# Designing a minibinder for a DUF4440 protein

The target is a DUF4440 domain-containing protein from Rhodobacterales.

Target sequence: MKQVLASLLMLSLPQLSFAQGHTMTPDQQAALDLISGMTAAFQTGDIDTVMNSYENKAAVAFEPGAPTTTTEEQIALFTAWSASKPSFSYPNGHEVITVGDLSLHIAPWVMQAKTPDGELVEQSGLSVAVLRRQQDGSWRMVIDNPHGGRLLAE

Starting binder: MRRRFRYDLWVVKDGKRIPLEIVDIEVDDEDPEVEWIKVKAKDEDGEEYTLYFLAAKGRKPTNLLSKDGVNPYAKISELDED

The predicted pose of the binder on its target:
């Protein structure tokens, strides 16, 4: 009787570990929630919330291979991009790898927007972002590279 | 003085970079904060592409959007004045 109970508990623990391998940990989910919140803010032109998703002096690669750390430039470029009324989708989902106070977010993305002449246009890429846990337990981006696939094409 | 830019455009097919030739550029600056730059381009087989760039006023164009669902690439360089 006691050995059967111990055996069931041992089988439970490995199966729980395997099931958790298909779900995000709380830290992984918190990092993803920051990315999702930033994306939603960007889609609505809420630049204040977009900027609060980054550490001061974070590197953001608006152009492939040319990151900027200048807050004024980042605000201007996010403001310009938001004028396209972008709509993001992630057809292959998100990967988040967390170790200590660092998270790595990887996700292929598709962005759709409308031009002033009414045309539907799109862009796609590979998001590679590094986040850091803040002292209050929240997460912010320190590196945001939406062009993670650039060297495959150059 | 107007800032002028060179656009080097390409697509990638089967792991190879295929350059695009620009055949037309139109600028829409009606928005108070941004300029839209519409670029028509073709490859050497005559296949046509329509590309859109967005520039915050007074800054280098950055966003590259495509009508065709192809993800073209751009290198944008500022030209000398004159």
């Amino acid at each position: 009787m006691k050995q059967v109970l111990a055996s069931l508990l041992m089988l439970s623990l490995p199966q729980l570990s395997f099931a958790q391998g298909h779900t995000m940990t709380p830290d992984q989910q918190a990092a993803l929630d920051l990315i999702s919140g930033m994306t939603a803010a960007f889609q609505t032109g809420d630049i204040d919330t977009v900027m609060n998703s980054y550490e001061n002096k974070a590197a953001v690669a608006f152009e492939p291979g040319a990151p900027t750390t200048t807050t004024e430039e980042q605000i201007a470029l996010f403001t310009a991009w938001s004028a396209s009324k972008p709509s993001f989708s992630y057809p292959n989902g998100h990967e988040v790898i967390t170790v200590g106070d660092l998270s790595l977010h990887i996700a292929p993305w598709v962005m759709q927007a409308k031009t002033p002449d009414g045309e539907l246009v799109e862009q796609s890429g590979l998001s590679v972002a590094v986040l850091r846990r803040q002292q209050d337990g929240s997460w912010r981006m320190v590196i945001d590279n939406p062009h993670g696939g650039r060297l495959l094409a150059e | 003085m107007r800032r002028r830019f060179r656009y080097d455009l390409w697509v990638v097919k089967d792991g190879k970079r295929i350059p695009l030739e620009i055949v037309d550029i139109e600028v829409d600056d009606e928005d108070p904060e941004v300029e839209w730059i519409k670029v028509k381009a073709k490859d050497e087989d005559g296949e046509e592409y329509t590309l859109y760039f967005l520039a915050a006023k007074g800054r280098k164009p950055t966003n590259l959007l495509s009508k065709d669902g192809v993800n073209p690439y751009a290198k944008i360089s500022e030209l000398d004045e004159d």

Every structure and verdict here reflects a computer model's view of the interface, not a measurement.

## Round 1

Binder Arg59 rests on target Ala76, Asn63 hydrogen-bonds to target Trp81, Leu65 lies against target Val121 and Gln123, and Asn71 bonds to the target's Ser124 backbone. What does Arg59Tyr + Asn63Ile + Leu65Phe + Asn71Asp do?

Prediction: The variant is predicted to bind more tightly and becomes the incumbent, the design to build on and beat. Tyr59 adds target Glu73, Ile63 leans on Trp81, and Phe65 meets Met111, Val121 and Glu122, while Asp71 makes no lasting contact. Better nonpolar coverage may outweigh the lost hydrogen bonds.

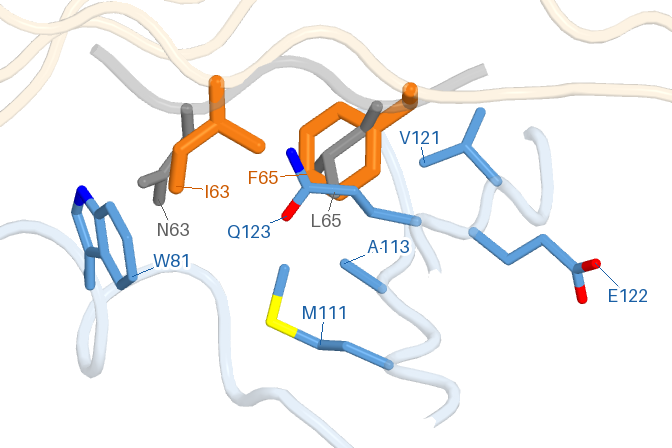
Leu65Phe and Asn63Ile, old side chains gray and new ones orange, with target Trp81, Met111 and Val121 among the blue residues. The close-ups each come from a single predicted structure, whose polar contacts are dashed; the discussion ignores those that don't recur across predictions.

## Round 2

Binder Leu54 grazes target Ala80 and Ser84; Glu30, Phe53 and Ile76 make no regular contact. How does Glu30Asp + Phe53Pro + Leu54Ile + Ile76Val fare?

Prediction: It is far inferior by the score, with no reliable binding pose. Pro53 is the likeliest cause, since proline lacks the backbone NH used in strand pairing.

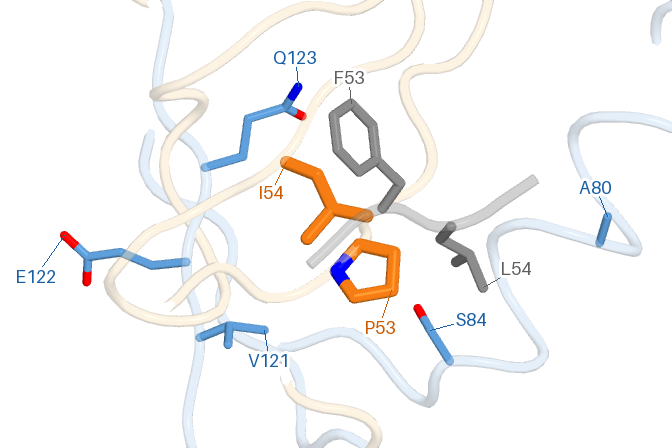
Leu54Ile and Phe53Pro laid onto the earlier pose, near target Ala80, Ser84 and Val121.

## Round 3

Binder Trp36 covers target Ser84, Thr115 and Pro116, Pro61 brushes target Glu63, and Phe65 lies on the Met111 patch. What follows from Trp36Tyr + Pro61Ile + Phe65Ile?

Prediction: Binding is predicted to weaken sharply, and the binder cannot be placed with confidence. Shrinking both aromatics plausibly removes too much contact surface.

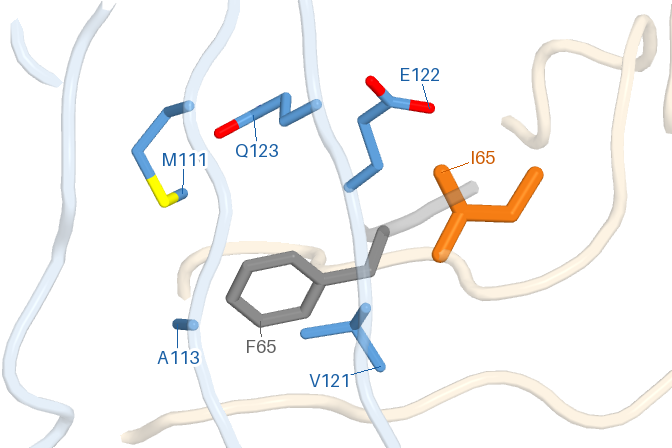
Phe65Ile beside target Met111, Ala113 and Val121.

## Round 4

Binder Lys38 and Lys67 form salt bridges with target Asp117 and Glu119, Asp28 touches target Pro116, and Leu54 skims target Ala80 and Ser84. What about Asp28Asn + Lys38Glu + Leu54Glu + Lys67Arg?

Prediction: These replacements are expected to reduce affinity greatly, and no dependable pose emerges. Glu38 would probably repel Asp117, and Glu54 would bring charge to a largely nonpolar surface.

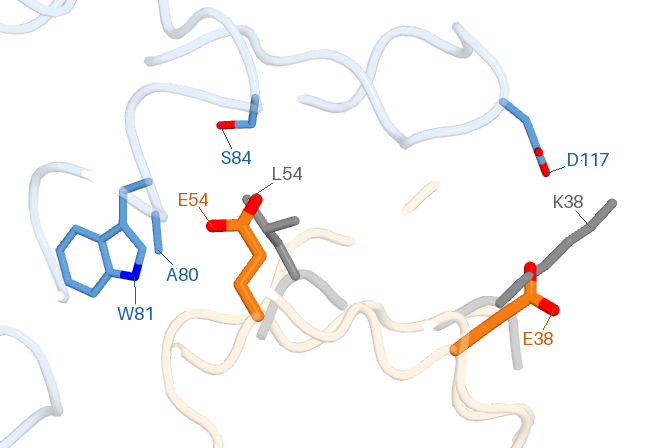
Leu54Glu and Lys38Glu with target Ala80, Trp81, Ser84 and Asp117.

## Round 5

Binder Glu33 touches target Thr79. Lys38 and Tyr52 both engage target Asp117, and the tyrosine also covers Thr115, Glu119 and Val121. How does Glu33Val + Lys38His + Tyr52Arg compare?

Prediction: It underperforms in silico. Val33 keeps Thr79, His38 meets Thr115, and Arg52 pairs with Glu119 while still touching Val121. The new salt bridge apparently cannot make up for abandoning Asp117.

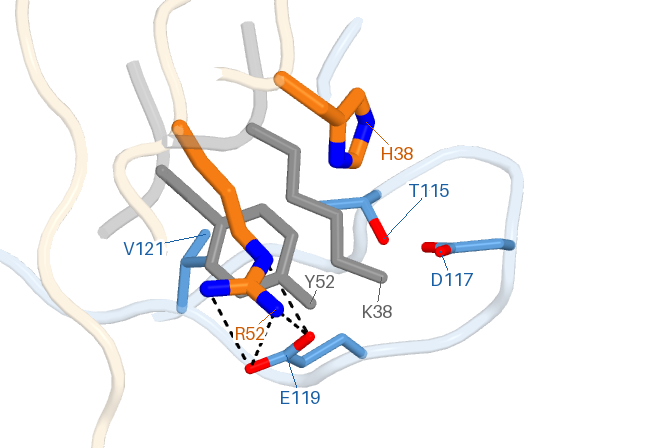
Tyr52Arg and Lys38His with target Thr115, Asp117, Glu119 and Val121.

## Round 6

Binder Asp28 touches target Pro116 and Asp31 grazes target Ala83, while Lys38 and Lys60 pair with target Asp117 and Glu63. What is the effect of Asp28Glu + Asp31Glu + Lys38Leu + Lys60Arg?

Prediction: The variant is predicted to bind more weakly. Glu28 and Arg60 keep their partners, but Glu31 loses Ala83, Leu38 only brushes Pro116 and Asp117, and Tyr52 leaves Glu119. The missing Asp117 salt bridge is again a likely cost.

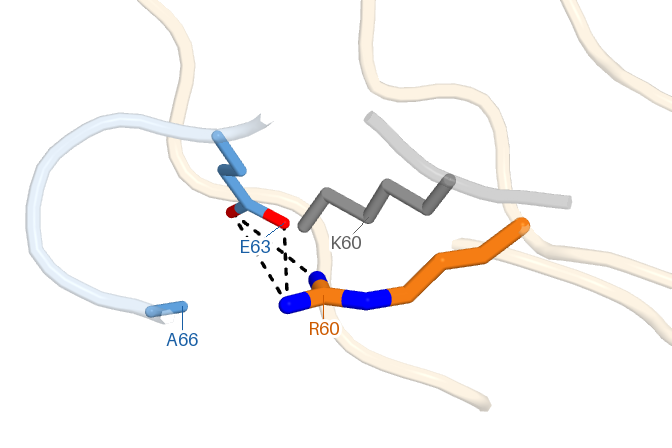
Lys60Arg near target Glu63 and Ala66.

## Round 7

Binder Leu54 lightly touches target Ala80 and Ser84, Leu64 skims target Gln123, and Pro72 has no regular partner. What does Leu54Ile + Leu64Val + Pro72Ala bring?

Prediction: It outperforms the incumbent in silico and takes its place. Ile54 settles against Ala80 and Ser84, Val64 still skims Gln123, and Ala72 bonds to Gln123 through its backbone. The binder also gains the target's tail: Val12 meets Ala153, Gly15 pairs backbones with Glu154, and Arg17 bonds to the Arg150 backbone. This wider footprint may explain the gain.

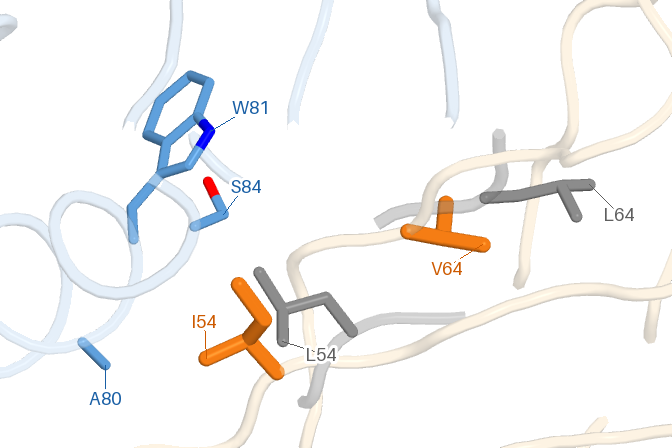
Leu54Ile and Leu64Val with target Ala80, Trp81 and Ser84.

## Round 8

Binder Val12, in the first strand, rests on target Ala153. What happens with Val12Ala?

Prediction: Affinity is expected to be much reduced. Ala12 loses Ala153, and the Gly15 and Arg17 bonds to the tail disappear, although binder Tyr73 now meets Ala153. Valine's bulk probably helps seat the tail.

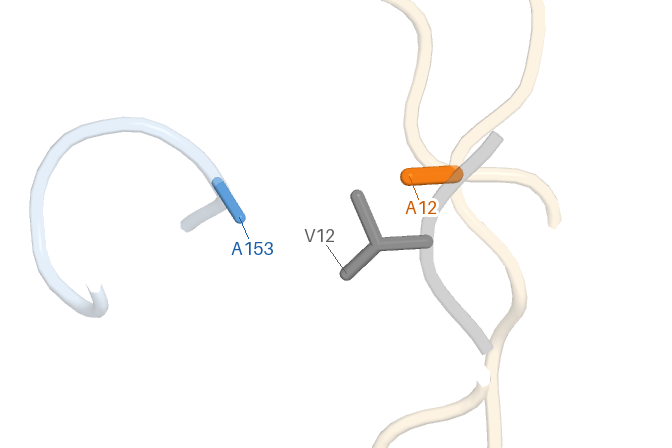
Val12Ala beside target Ala153.

## Round 9

Binder Glu30 sits in a loop with no persistent target contact. How does Glu30Ser fare?

Prediction: It underperforms badly in silico. Ser30 has no partner either, yet the Gly15 and Arg17 bonds to the tail vanish, while binder Val64 gains a backbone bond to target Gln123. Local contacts do not explain this.

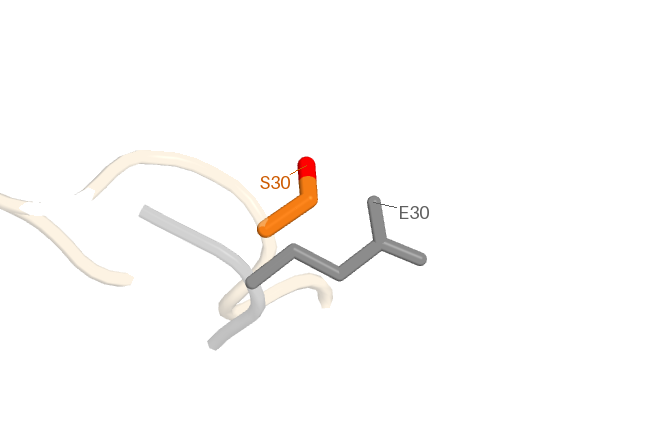
Glu30Ser, with no target residue close enough to draw.

## Round 10

Binder Arg17 holds the target's tail, Trp36 and Tyr52 flank target Thr115, and Asp71 now touches target Gln123 and hydrogen-bonds to Ser124. What comes of Arg17Lys + Trp36Val + Tyr52Met + Asp71Leu?

Prediction: Much weaker binding is predicted, with no trustworthy pose. Aromatic surface and hydrogen-bonding groups go together, so no single replacement can be blamed.

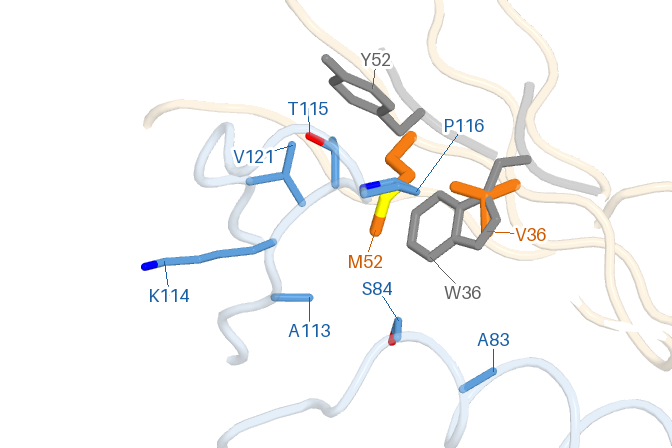
Tyr52Met and Trp36Val near target Ser84, Thr115, Pro116 and Val121.

## Round 11

Binder Ser66 pairs backbones with target Glu122, Ala72 bonds to target Gln123, and Ala55 and Ala74 graze target Ala80 and Glu63. What does Ala55Gly + Ser66Glu + Ala72Gln + Ala74Leu do?

Prediction: The set is predicted to weaken binding substantially. Gly55 still grazes Ala80, but Glu66 loses the pairing, Gln72 and Leu74 lose contact, and the tail bonds go. Larger side chains may unsettle the fit along the target strand, and Glu66 may repel Glu122.

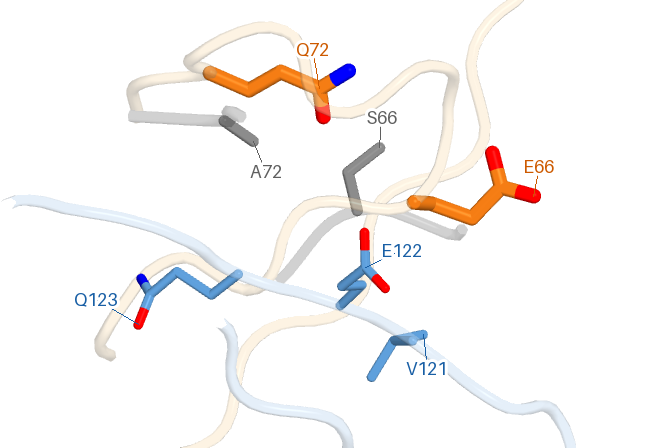
Ser66Glu and Ala72Gln with target Val121, Glu122 and Gln123.

## Round 12

Binder Ser77, in the last strand, has no regular target partner. What is the effect of Ser77Thr?

Prediction: By the score, it is far inferior. Thr77 also stays clear of the target, but binder Arg17 lets go of target Arg150 and Ala153. The contacts leave this distant effect unexplained.

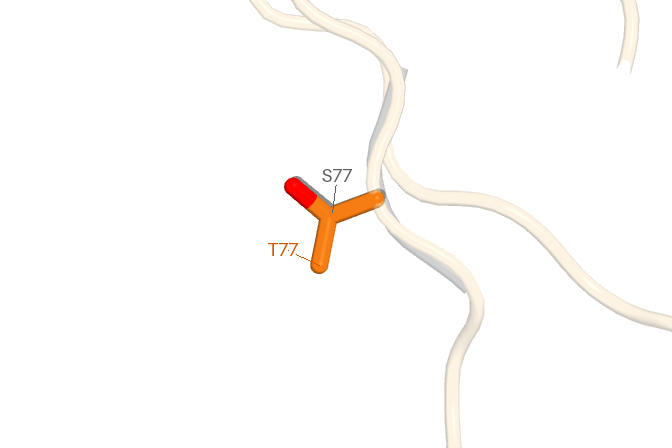
Ser77Thr, with no target residue within drawing range.

## Round 13

The backbone of binder Ala72 hydrogen-bonds to target Gln123. What happens when Ala72Pro restores the starting residue?

Prediction: The variant is predicted to bind far more weakly. That bond disappears, along with the Gly15 and Arg17 bonds to the tail. Proline has no backbone NH and restricts the chain's shape, either of which could be responsible. This isolated reversal suggests that Ala72 contributes to the gain in round 7.

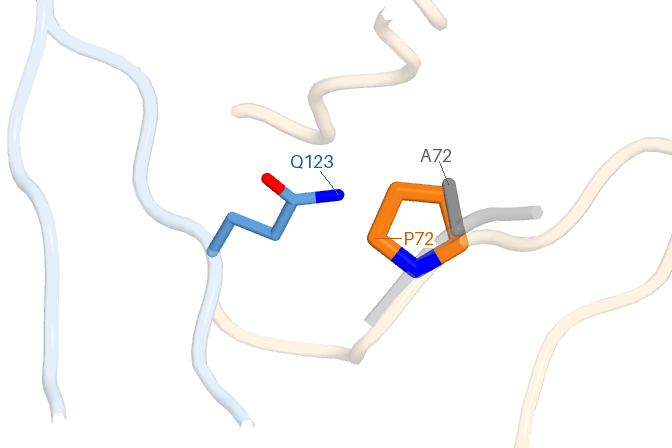
Ala72Pro beside target Gln123.

## Round 14

Binder Asp28 and Val64 graze target Pro116 and Gln123, and Tyr52 bonds to target Asp117. Phe65 now spans target Trp81, Ser84, Met111, Ala113 and Val121. How does Asp28Met + Tyr52Ile + Val64Gly + Phe65Thr compare?

Prediction: It is expected to reduce affinity. Met28 rests on Pro116 and Thr65 bonds to Gln123, but of the old patch Thr65 retains only Val121. Ile52 keeps only Thr115, Gly64 makes slight contact, and the tail bonds go. The lost rings probably outweigh the additions.

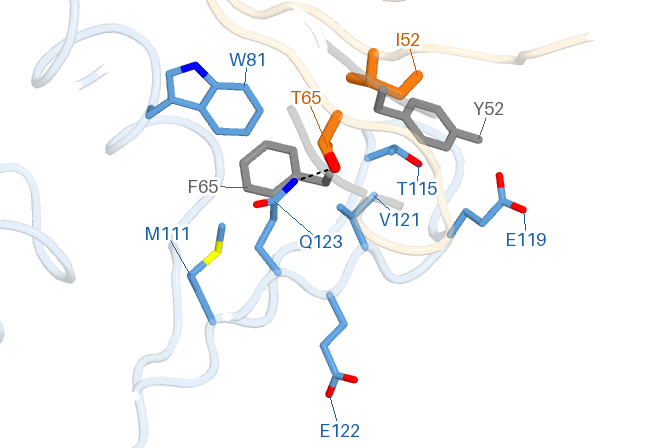
Phe65Thr and Tyr52Ile with target Trp81, Met111, Thr115, Val121 and Gln123.

## Round 15

Binder Arg17 lies along target Arg150, Ala153 and Glu154, Tyr52 bonds to target Asp117, and Ala72 to target Gln123. What about Arg17Leu + Tyr52Leu + Ala72Ser?

Prediction: It underperforms severely in silico, and its pose is uncertain. Leucine would remove the like-charge pairing with Arg150, but its side chain cannot hydrogen-bond at either position, which may matter more.

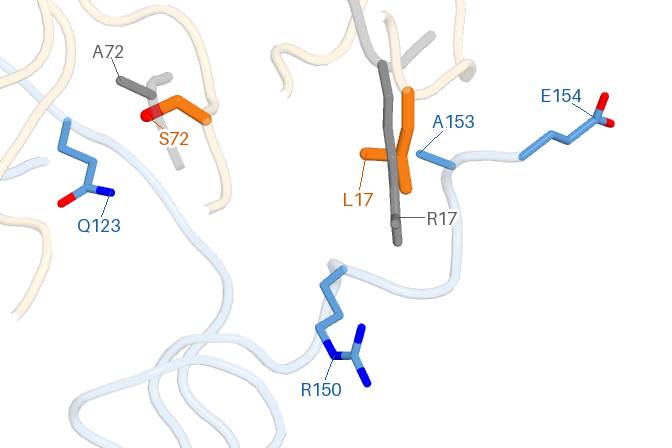
Arg17Leu and Ala72Ser with target Gln123, Arg150, Ala153 and Glu154.

## Round 16

Binder Val64, in a strand, only brushes target Gln123. What does Val64Asn do?

Prediction: Binding is predicted to weaken greatly. Asn64 bonds to Gln123 through its backbone, but Val12, Gly15 and Arg17 lose tail contacts. The same backbone bond appears in rounds 8, 9, 12 and 13, so it may mark a less favorable arrangement.

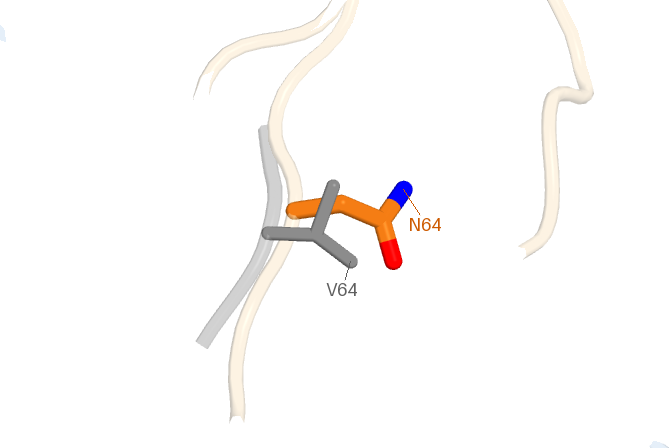
Val64Asn, with no target residue near enough to show.

## Round 17

Binder Ile76, in the last strand, grazes target Glu63. How does Ile76Val fare?

Prediction: It is expected to enhance affinity and becomes the incumbent. Val76 gains a backbone hydrogen bond to Glu63, perhaps because the smaller side chain lets the strand settle. Both this replacement and Leu54Ile appear in round 2, which adds to the suspicion of Pro53.

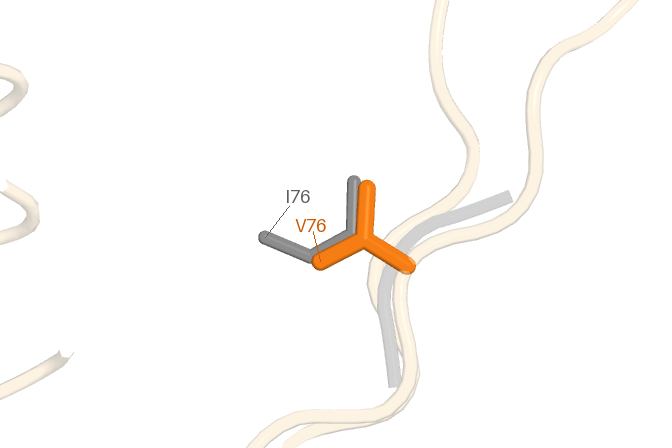
Ile76Val, with no target residue close enough to draw.

## Round 18

Binder Tyr73 lightly touches target Pro64, Gln123, Ser124 and His147. What follows from Tyr73Glu?

Prediction: The variant is far inferior by the score. Glu73 merely grazes target Arg150. Binder Arg17 trades its backbone pairing with Glu154 for a bond to Ala153, while Ile54 leaves target Ala83 and Asp71 leaves Gln123. The ring may brace the interface despite its light contacts.

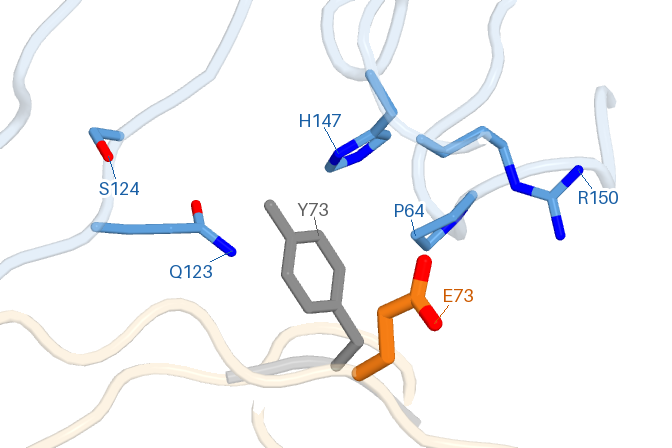
Tyr73Glu with target Pro64, Gln123, Ser124, His147 and Arg150.

## The best design

The round 17 design carries Leu54Ile + Arg59Tyr + Asn63Ile + Leu64Val + Leu65Phe + Asn71Asp + Pro72Ala + Ile76Val. It is predicted to bind far more tightly than the start, with a confidently modelled interface.

Final binder: MRRRFRYDLWVVKDGKRIPLEIVDIEVDDEDPEVEWIKVKAKDEDGEEYTLYFIAAKGYKPTIVFSKDGVDAYAKVSELDED

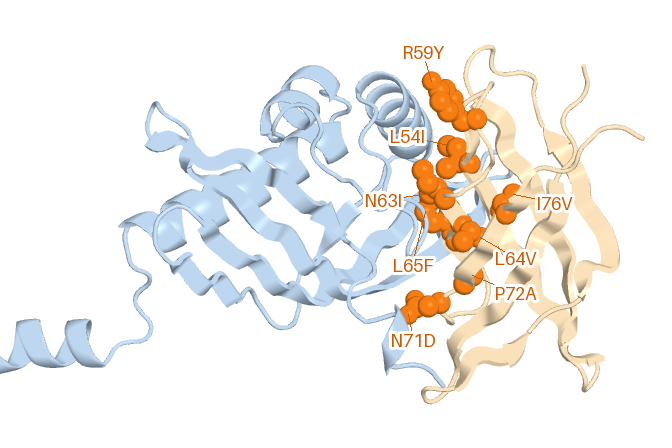
The whole final complex, target pale blue and binder pale orange, with side chains that differ from the start as orange spheres.

## What this target wants

The predictions favor a nonpolar center, with binder Phe65, Ile63 and Ile54 gathered around target Trp81 and Tyr59 on the helix at Ala76. At the target's Thr115 to Asp117 stretch, they favor the rings of Trp36 and Tyr52 and the positive charge of Lys38. Most of these preferences rest on combined replacements.

They also favor backbone hydrogen bonds from small binder residues: Ser66 to target Glu122, Ala72 to Gln123, and Val76 to Glu63, which binder Lys60 also engages. Binder Asp71 bonds to target Ser124, while Val12, Gly15 and Arg17 hold the tail, a contact lost in many poorer variants.

The predictions disfavor proline at binder position 72 and probably 53, smaller replacements for the interface aromatics, and loss of the charge facing target Asp117. Binder Glu30, Val64, Tyr73 and Ser77 also look worth keeping: they touch the target little or not at all, yet a single replacement at each carries a large predicted cost.